# An antibody Fv against a PTS EIIB type-3 domain

The surface this antibody covers belongs to a PTS EIIB type-3 domain-containing protein from Coriobacteriaceae. Its loops present a phenylalanine, a histidine and a stretch of accessible backbone. A strand adds a proline, and the surrounding helices supply a mixture of nonpolar and polar side chains, including several glutamates.

Target sequence: MKWMLCCFAGMTTSILGAKLEEEARGRGLDVEVKVFPIAEAESAMDGMQAILLGPHVKYMAEELAKTAGDIPIYIIPPQDFGMMNTKKIVDAVLEAIG

Starting Fv, heavy and light chains: VH: QVQLVQSGAEVKKPGSSVKVSCKASGYTFDDYQIHWVRQAPGQGLEWMGVILMGYGMPDYNQRFKGRVTITADESTSTAYMELSSLRSEDTAVYYCARGEEKTMALDYWGQGTLVTVSS VL: DIVMTQTPLSLSVTPGQPASISCRSSRSLVDSKGNNYLHWYLQKPGQSPQLLIYKASNRFIGVPDRFSGSGSGTDFTLKISRVEAEDVGVYYCSQGYQLPITFGQGTKLEIK

Predicted complex (target, then binder):
């Protein structure tokens, strides 16, 4: 599975992406987390099973939904983003995928 | 009116640390970012990092690699930037600036804080 | 990191004449909606930088209409229709497309 993770790309976003992959692997899931600047999200979403948005870019969710089709968009709660609560984030994304 | 007021100039020795404050007024502090930008004498602008208000989550330019710590105290509407392991190359004017979330435009700037690192 | 390249690096202008500054980015700064994450700043002598233009073409509040910005993608231009003495300083372009924020080298504008 491929998950898109968007915020303003930087060290925090890249670290979270790597930790999400580690959490998924610990559950026996083959997940690749692709980190993109929010500005690239629409052009890069093809082939993703989920789009994860950092709290700072949640304003883009409605706009991305017009392009995303059936790809679920998950807005990471501020507390889970800041604490890097990967267990909760992975649980929520898997629920959104179904 | 939007205002960012920084702490005063500092003279530091190599190997020490400096902490610069930036007090914001005239707007809702939690609705904007605070960025830190420095300018060495006769040089251009270098972005150091940002703190995302409401989340308390900083992000840094990797070229500073663990020497920069950015924090904020929302109760006093004040942001802080601490630079450790100072070198003579860190002599610069350090600016705080307010960032608009959707564009990353730096719309209002503090007056700057000169930090001089000399033995 | 996105590299921002300004030309010219120095500009000497007779008062009342136009000026033009070019900024080029190492990658596109436009999103799928046509927004260009390119900003222009002026640093007057002895002062902090001030925002002039955001998102390539929008004047910030209080900026005179003699300043205009244009361009898209990787090529951007700041124009001053009639340079005044108060316009002297260093002009910087900057990208807000992704972190780290990066700036051009600056263009020093002088009155001759």
């Amino acid at each position: 599975m491929k998950w898109m993770l968007c915020c303003f790309a930087g060290m925090t976003t890249s670290i979270l992406g790597a930790k999400l992959e580690e959490e998924a692997r610990g559950r026996g899931l083959d997940v690749e987390v692709k980190v993109f600047p929010i500005a690239e999200a629409e052009s890069a979403m093809d082939g993703m099973q989920a789009i994860l948005l950092g709290p700072h870019v949640k304003y883009m969710a409605e706009e991305l939904a017009k392009t995303a089709g059936d790809i679920p968009i998950y807005i990471i709660p501020p507390q889970d983003f800041g604490m890097m609560n990967t267990k909760k984030i992975v649980d929520a994304v898997l629920e959104a995928i179904g | 009116q939007v205002q960012l007021v920084q702490s005063g100039a500092e003279v530091k020795k190599p190997g020490s640390s400096v902490k610069v404050s930036c007090k914001a007024s005239g707007y809702t502090f939690d609705d904007y970012q605070i960025h830190w930008v420095r300018q060495a004498p006769g040089q251009g602008l270098e972005w150091m990092g940002v703190i995302l208000m409401g989340y308390g989550m900083p992000d840094y330019n990797q070229r500073f690699k663990g020497r920069v710590t950015i924090t904020a105290d929302e109760s006093t509407s004040t942001a802080y930037m601490e630079l450790s392991s100072l070198r003579s190359e860190d002599t610069a004017v350090y600016y705080c600036a307010r960032g608009e979330e959707k564009t990353m435009a730096l719309d209002y700037w503090g007056q700057g804080t000169l930090v001089t690192v000399s033995s | 990191d996105i590299v921002m390249t300004q030309t010219p690096l120095s500009l000497s202008v007779t008062p009342g004449q136009p000026a033009s500054i070019s900024c080029r980015s190492s990658r596109s700064l436009v999103d799928s909606k046509g927004n260009n994450y390119l900003h222009w700043y002026l640093q007057k002598p002895g002062q902090s930088p001030q925002l002039l233009i955001y998102k390539a073409s929008n004047r910030f509040i209080g900026v005179p209409d003699r300043f205009s910005g244009s361009g898209s993608g990787t090529d951007f231009t700041l124009k001053i229709s009639r340079v005044e003495a108060e316009d002297v300083g260093v002009y910087y372009c900057s990208q807000g497309y992704q972190l780290p924020i990066t700036f051009g080298q600056g263009t020093k504008l002088e009155i001759k």

All structures and all effects on binding described here come from computer modelling, not from measurement. Residues are numbered sequentially along each chain, without an antibody numbering scheme. Each round makes its swaps in the incumbent, the best design so far, and is judged against it.

At the start, the heavy chain's CDR-H2 loop lies across target Gly10 to Thr12 and the region around target His56 and Phe81, while CDR-H3 reaches target Phe8 and Tyr59. The light chain's CDR-L1 and CDR-L3 loops cover target Phe8, Pro37 and Ala39, along with the acidic Glu40, Glu42 and Glu63.

## Round 1: heavy Glu101→Asn

Swapping heavy Glu101→Asn in CDR-H3 is expected to enhance affinity. The glutamate only grazes target Phe8, His56 and Tyr59, whereas the asparagine forms a hydrogen bond to the backbone of His56. A shorter, neutral amide, able to donate as well as accept, seems to suit this spot. Elsewhere, heavy Asp59 settles against target Met11 and Thr12, and heavy Met57 leaves target Gly82. The variant becomes the incumbent.

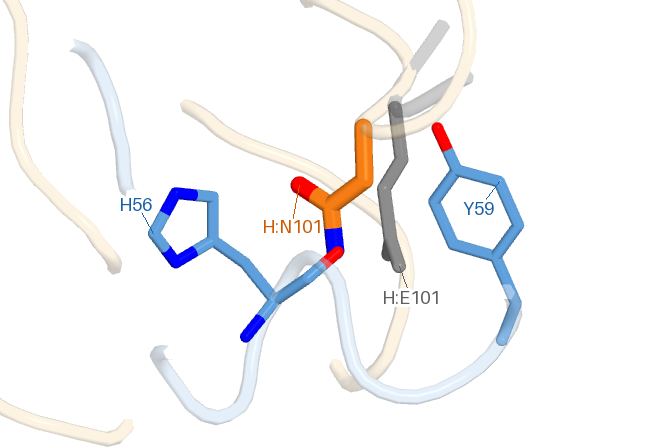
Heavy Glu101→Asn beside target His56 and Tyr59, with the old side chain in gray, the new one in orange and target residues in blue. Dashes in these pictures mark polar contacts in a single prediction; some don't hold up in repeat predictions, and the text doesn't count them.

## Round 2: heavy Asn101→Gln

Predicted affinity falls with heavy Asn101→Gln. Glutamine retains the amide but carries it one methylene farther out, and the model cannot place it reliably. The hydrogen bond to the backbone of target His56 may need the shorter reach, which would also fit the poorer showing of glutamate. Asparagine stays.

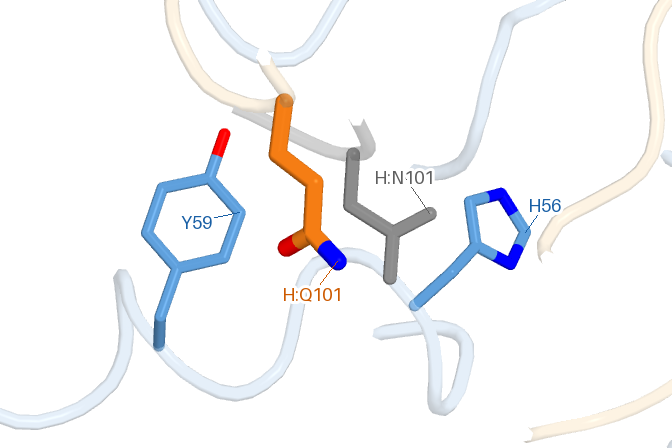
Heavy Asn101→Gln with target His56 and Tyr59.

## Round 3: heavy Tyr55→Val

Heavy Tyr55→Val in CDR-H2 leaves predicted affinity about the same. The tyrosine rests against target Pro55 and Pro78, while valine reaches only Pro78. A modest nonpolar contact appears sufficient here, with no need for an aromatic ring. As nothing is gained, the incumbent keeps tyrosine.

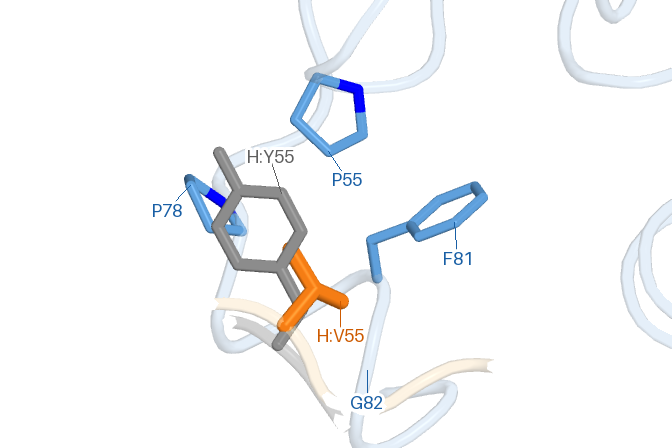
Heavy Tyr55→Val among target Pro55, Pro78, Phe81 and Gly82.

## Round 4: heavy Asp59→Glu

The modelled interaction gets weaker with heavy Asp59→Glu. This CDR-H2 aspartate fits against target Gly10, Met11 and Thr12, hydrogen bonding to the backbone of Met11 and Thr12 and to the Thr12 side chain. Backbone NH groups at the start of a helix are natural partners for a carboxylate. Glutamate has the same charge but no well-defined position, suggesting that its extra length spoils the fit. Aspartate is retained.

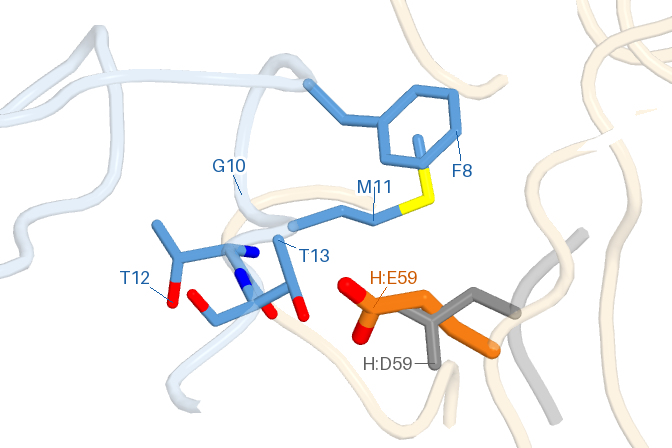
Heavy Asp59→Glu near target Phe8, Gly10, Met11, Thr12 and Thr13.

## Round 5: light Asp31→Arg

Light Asp31→Arg in CDR-L1 is expected to hurt badly. The aspartate sits against target Ala39, and the arginine variant gives no dependable arrangement to compare. A positive charge might look attractive so near target Glu40, but this position may lack room for a long side chain. The swap is dropped.

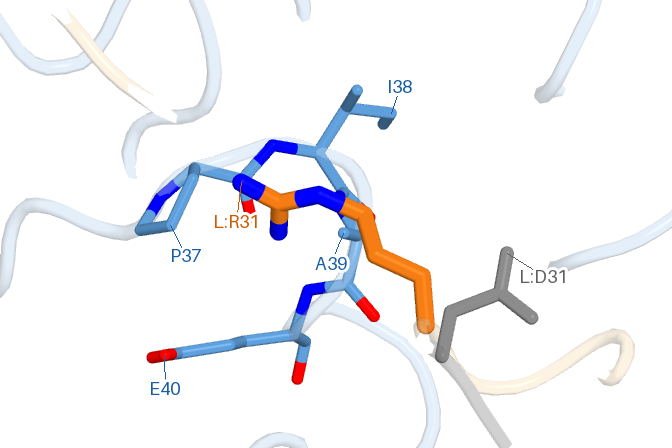
Light Asp31→Arg laid onto the earlier design's pose, with target Pro37, Ile38, Ala39 and Glu40.

## Round 6: light Lys33→Asp

With light Lys33→Asp, also in CDR-L1, predicted affinity falls steeply. The lysine forms salt bridges with target Glu42 and Glu63. Where the aspartate would sit is uncertain, but the likely explanation is electrostatic: reversing the charge trades attraction to these glutamates for repulsion. The incumbent stands.

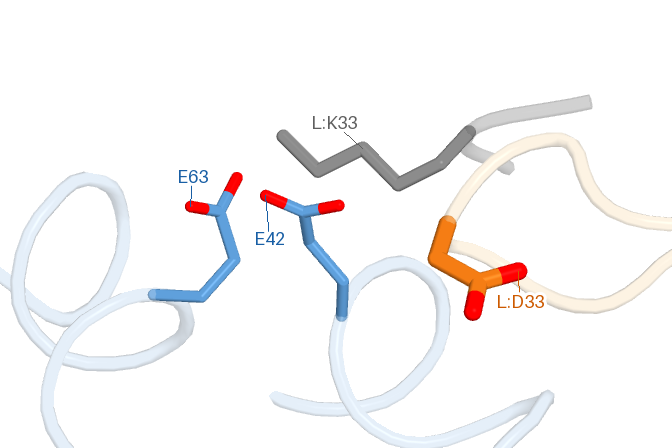
Light Lys33→Asp superimposed on the earlier design's pose, beside target Glu42 and Glu63.

## Round 7: heavy Leu52→Phe

Heavy Leu52→Phe in CDR-H2 makes the modelled interaction stronger. Both side chains lie against target Phe8 and His56, so the partners are unchanged, but a broad, flat ring may fit these aromatic neighbours better than a branched chain does.

The surroundings adjust too. Heavy Met57 gains contact with target His56 and Gly82, and light Tyr97 with target Pro37, while heavy Gln33 loses touch with target Phe8. Heavy Phe52 joins Asn101 in the incumbent.

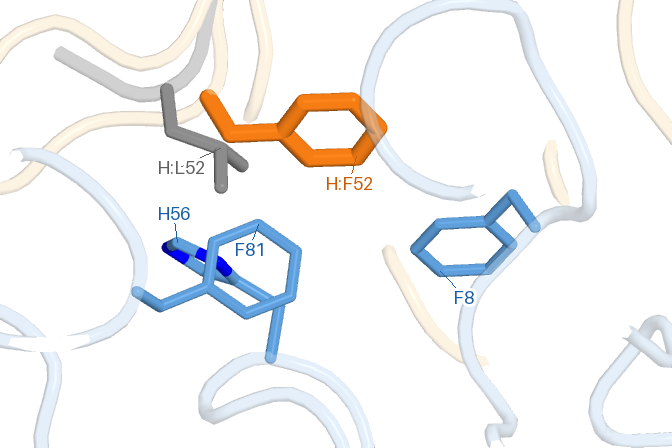
Heavy Leu52→Phe with target Phe8, His56 and Phe81.

## Round 8: light Tyr97→Ile

The CDR-L3 swap light Tyr97→Ile is expected to reduce affinity. Tyrosine spans target Pro37, Ala39 and Glu40 and hydrogen bonds to Glu40. Isoleucine keeps only the Ala39 contact, and heavy Met57 also comes away from target His56. Nonpolar character apparently cannot substitute for the ring's reach, and tyrosine stays.

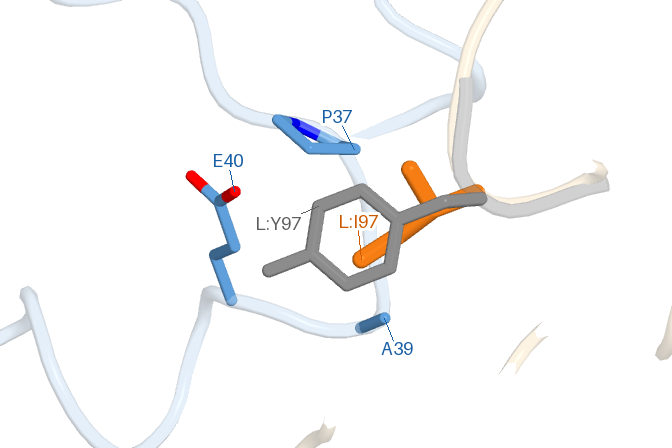
Light Tyr97→Ile facing target Pro37, Ala39 and Glu40.

## Round 9: heavy Met104→Phe

Predicted affinity falls when CDR-H3 takes heavy Met104→Phe. Either residue touches target Phe8, so the contacts do not explain the difference. Flexible methionine may adapt to the space more easily than a rigid ring. It remains in the incumbent.

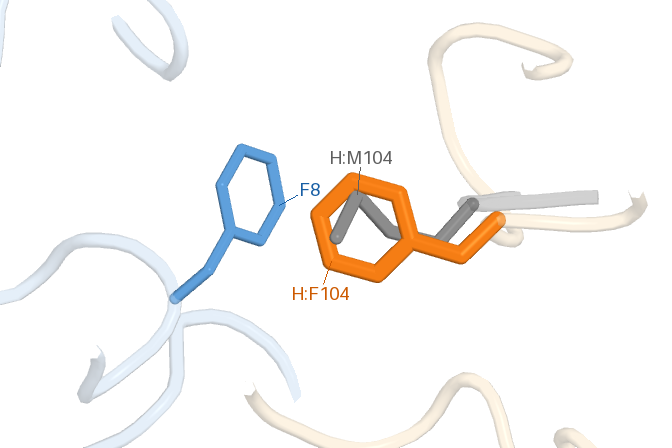
Heavy Met104→Phe next to target Phe8.

## Round 10: light Leu99→Gly

Light Leu99→Gly in CDR-L3 leaves the modelled interaction much weaker. Leucine nestles against target Phe8 and Gly10, and its backbone hydrogen bonds to that of Phe8. Glycine merely brushes target Phe8 and Ala9.

The loss spreads to the heavy chain, where Pro58 and Asp59 each give up hydrogen bonding to target Thr12 and Met57 parts from target His56. The leucine probably both fills space and steadies the local geometry, which flexible glycine would do poorly. The swap is rejected.

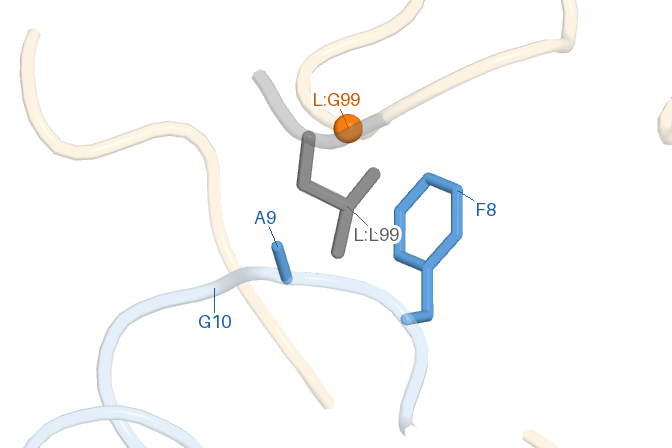
Light Leu99→Gly alongside target Phe8, Ala9 and Gly10.

## Round 11: heavy Pro58→Arg

Heavy Pro58→Arg in CDR-H2 is expected to hurt. The position hydrogen bonds to target Thr12 through its backbone, and arginine preserves that bond, but neighbouring heavy Met57 loses contact with target Gly82. Proline's contribution may be indirect, with its ring restraining the shape of the loop. The incumbent keeps it.

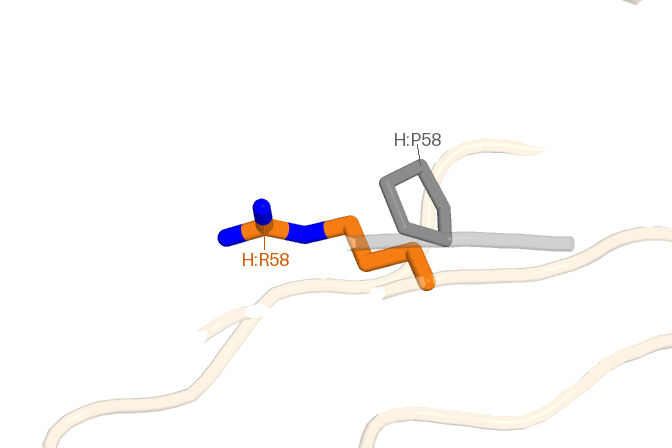
Heavy Pro58→Arg, with no target residue close enough to be drawn.

## Round 12: light Tyr37→Leu

A large fall in predicted affinity follows light Tyr37→Leu in CDR-L1. Tyrosine leans on target Ala39, whereas leucine makes no consistent contact with the target. A new backbone hydrogen bond between light Ser32 and target Ala39 does not compensate. The size of the effect suggests that the tyrosine may also support its own loop, and it is kept.

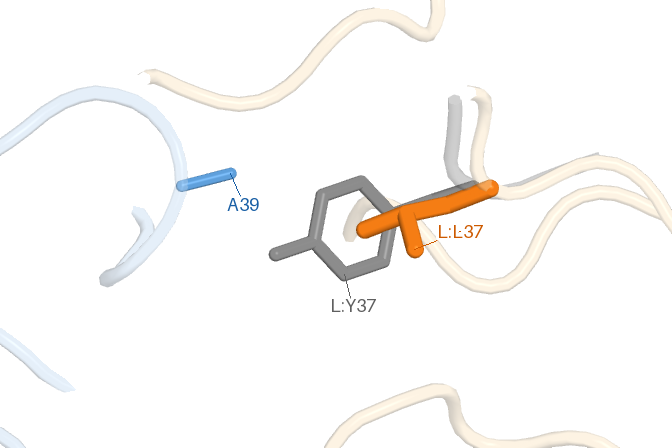
Light Tyr37→Leu near target Ala39.

## Round 13: light Tyr97→Thr

Light Tyr97→Thr is expected to reduce affinity greatly. In place of a ring stretching over target Pro37, Ala39 and Glu40 comes a short side chain whose position the model leaves unresolved. Taken with isoleucine, this suggests that smaller, branched residues cover too little of the patch. The incumbent is unchanged.

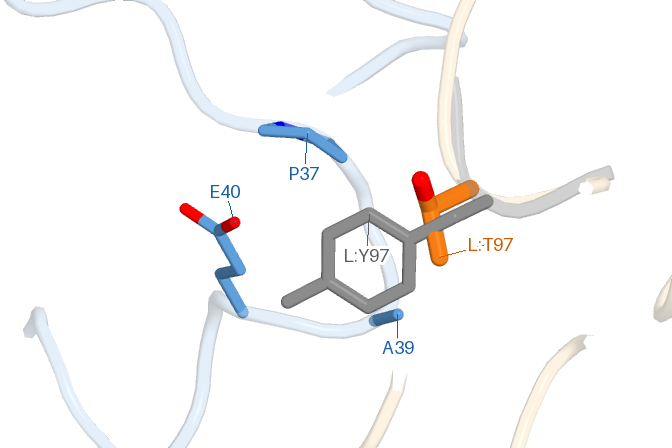
Light Tyr97→Thr with target Pro37, Ala39 and Glu40.

## Round 14: heavy Phe52→Glu and heavy Asp59→Glu

When heavy Phe52→Glu and heavy Asp59→Glu are made together, the modelled interaction gets far weaker. The phenylalanine lies against target Phe8 and His56, and the aspartate bonds to the backbone of target Met11 and Thr12. Neither glutamate can be located with confidence.

Heavy Asp59→Glu alone does less harm in round 4, though in an earlier incumbent. Putting a charge into the aromatic contact therefore probably adds a cost of its own. Neither swap is carried forward.

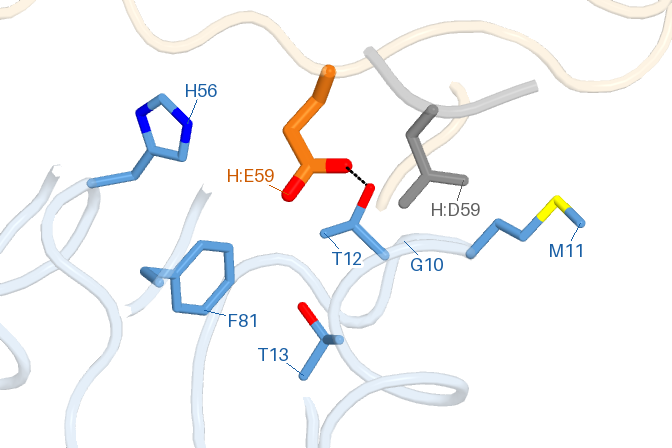
Heavy Asp59→Glu with target Gly10, Met11, Thr12, Thr13, His56 and Phe81.

## Round 15: light Asp31→Tyr

Predicted affinity falls sharply with light Asp31→Tyr. The aspartate's contact with target Ala39 gives way to an uncertain arrangement. Since neutral tyrosine and positive arginine both fare so poorly, either added bulk or loss of the carboxylate could be responsible. Aspartate stays.

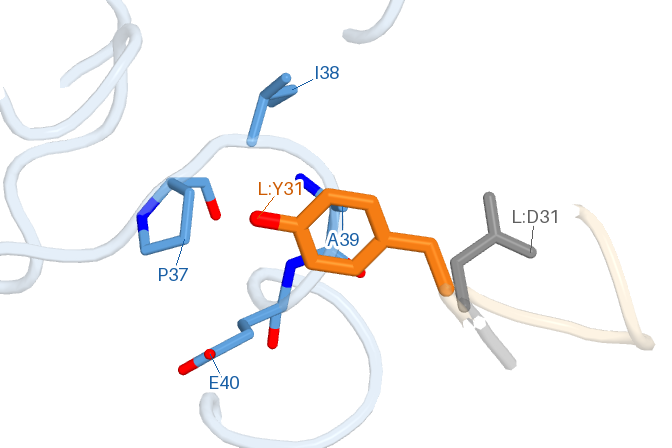
Light Asp31→Tyr overlaid on the earlier design's pose, near target Pro37, Ile38, Ala39 and Glu40.

## Round 16: light Ser32→Ala and light Lys33→Arg

Pairing light Ser32→Ala with light Lys33→Arg in CDR-L1 is expected to help. Serine's hydrogen bond to target Glu42 becomes a simple packing contact from alanine. Arginine lies along target Glu42 and Glu63, keeping the lysine's salt bridge to Glu42 but not that to Glu63. Light Tyr97 also loses its hydrogen bond and packing with target Glu40.

The predicted gain thus comes despite lost polar contacts. Closer packing around target Glu42 is a possible reason, but the contacts do not settle it, and neither swap can be credited alone. Both enter the incumbent.

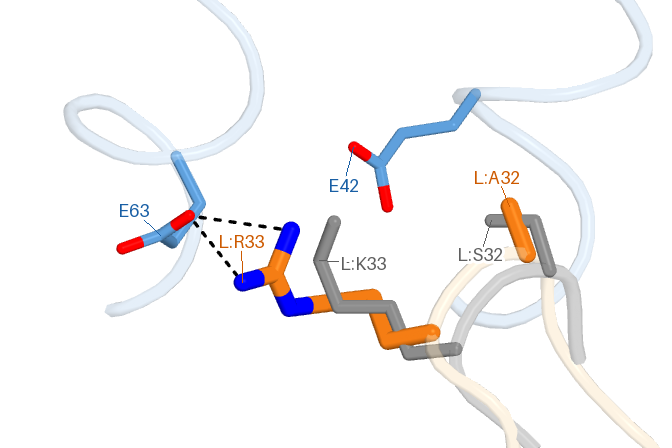
Light Ser32→Ala and light Lys33→Arg beside target Glu42 and Glu63.

## Round 17: heavy Lys102→Val

Heavy Lys102→Val in CDR-H3 weakens the modelled interaction. Valine still touches target Tyr59, as lysine does, but heavy Asn101 no longer packs against target His56, nor light Arg33 against target Glu42. The short, branched side chain may shift how the antibody sits. Lysine is retained.

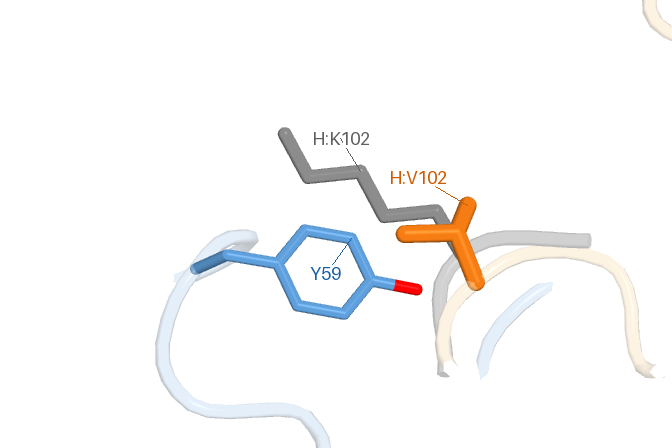
Heavy Lys102→Val next to target Tyr59.

## Round 18: light Asp31→Phe and light Tyr37→Phe

Together, light Asp31→Phe and light Tyr37→Phe are expected to reduce affinity severely. Both original residues touch target Ala39, and neither replacement has a trustworthy position. The result matches the other bulky swaps at light position 31, although losing the hydroxyl of light Tyr37 could also contribute. The pair is discarded.

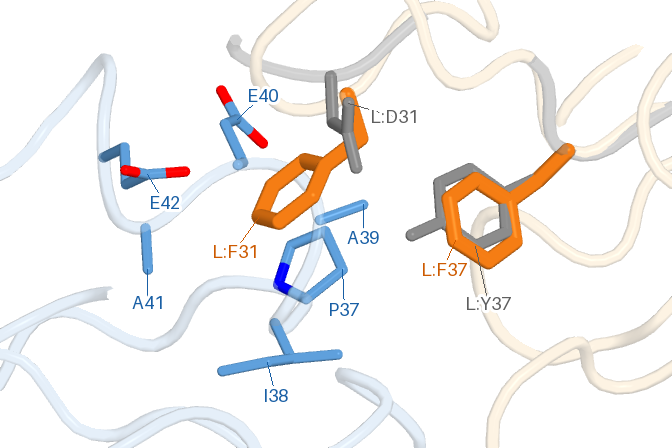
Light Asp31→Phe and light Tyr37→Phe laid onto the earlier design's pose, with target Pro37 through Glu42.

## The resulting design

The best design overall is the incumbent from round 16, carrying heavy Leu52→Phe, heavy Glu101→Asn, light Ser32→Ala and light Lys33→Arg. Its modelled interaction is far stronger than that of the starting Fv, and its interface is predicted with confidence.

Final sequences: VH: QVQLVQSGAEVKKPGSSVKVSCKASGYTFDDYQIHWVRQAPGQGLEWMGVIFMGYGMPDYNQRFKGRVTITADESTSTAYMELSSLRSEDTAVYYCARGENKTMALDYWGQGTLVTVSS VL: DIVMTQTPLSLSVTPGQPASISCRSSRSLVDARGNNYLHWYLQKPGQSPQLLIYKASNRFIGVPDRFSGSGSGTDFTLKISRVEAEDVGVYYCSQGYQLPITFGQGTKLEIK

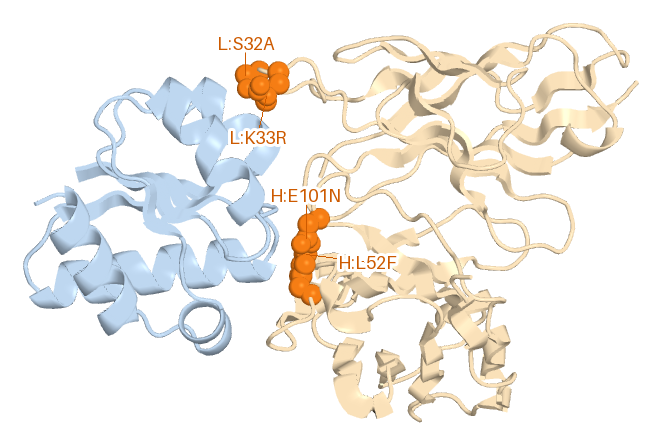
The whole final complex, with the target in pale blue, the binder in pale orange and the side chains that differ from the start as orange spheres.

## What this target wants from a binder

Around target Phe8 and His56, the predictions favor nonpolar side chains of particular shapes: phenylalanine at heavy 52, methionine at heavy 104 and leucine at light 99. An aromatic partner does not always call for an aromatic residue, since phenylalanine is expected to help at heavy 52 and hurt at heavy 104. Lysine is preferred to valine at heavy 102, against target Tyr59, while heavy 55 accepts either tyrosine or valine.

Where the target offers backbone, the predictions favor short polar residues: asparagine at heavy 101 for target His56, and aspartate at heavy 59 for target Met11 and Thr12, with proline kept at heavy 58.

Around target Ala39, the favored residues are aspartate at light 31 and tyrosines at light 37 and 97. Target Glu42 and Glu63 are best met by a positive side chain at light 33, and the best combination tried is arginine there with alanine at light 32.

The predictions argue against lengthening heavy Asn101 or Asp59, adding bulk at light 31, stripping the side chain from light 99, or replacing light Tyr37 or Tyr97 with smaller residues. They also disfavor a negative charge at light 33, and probably at heavy 52.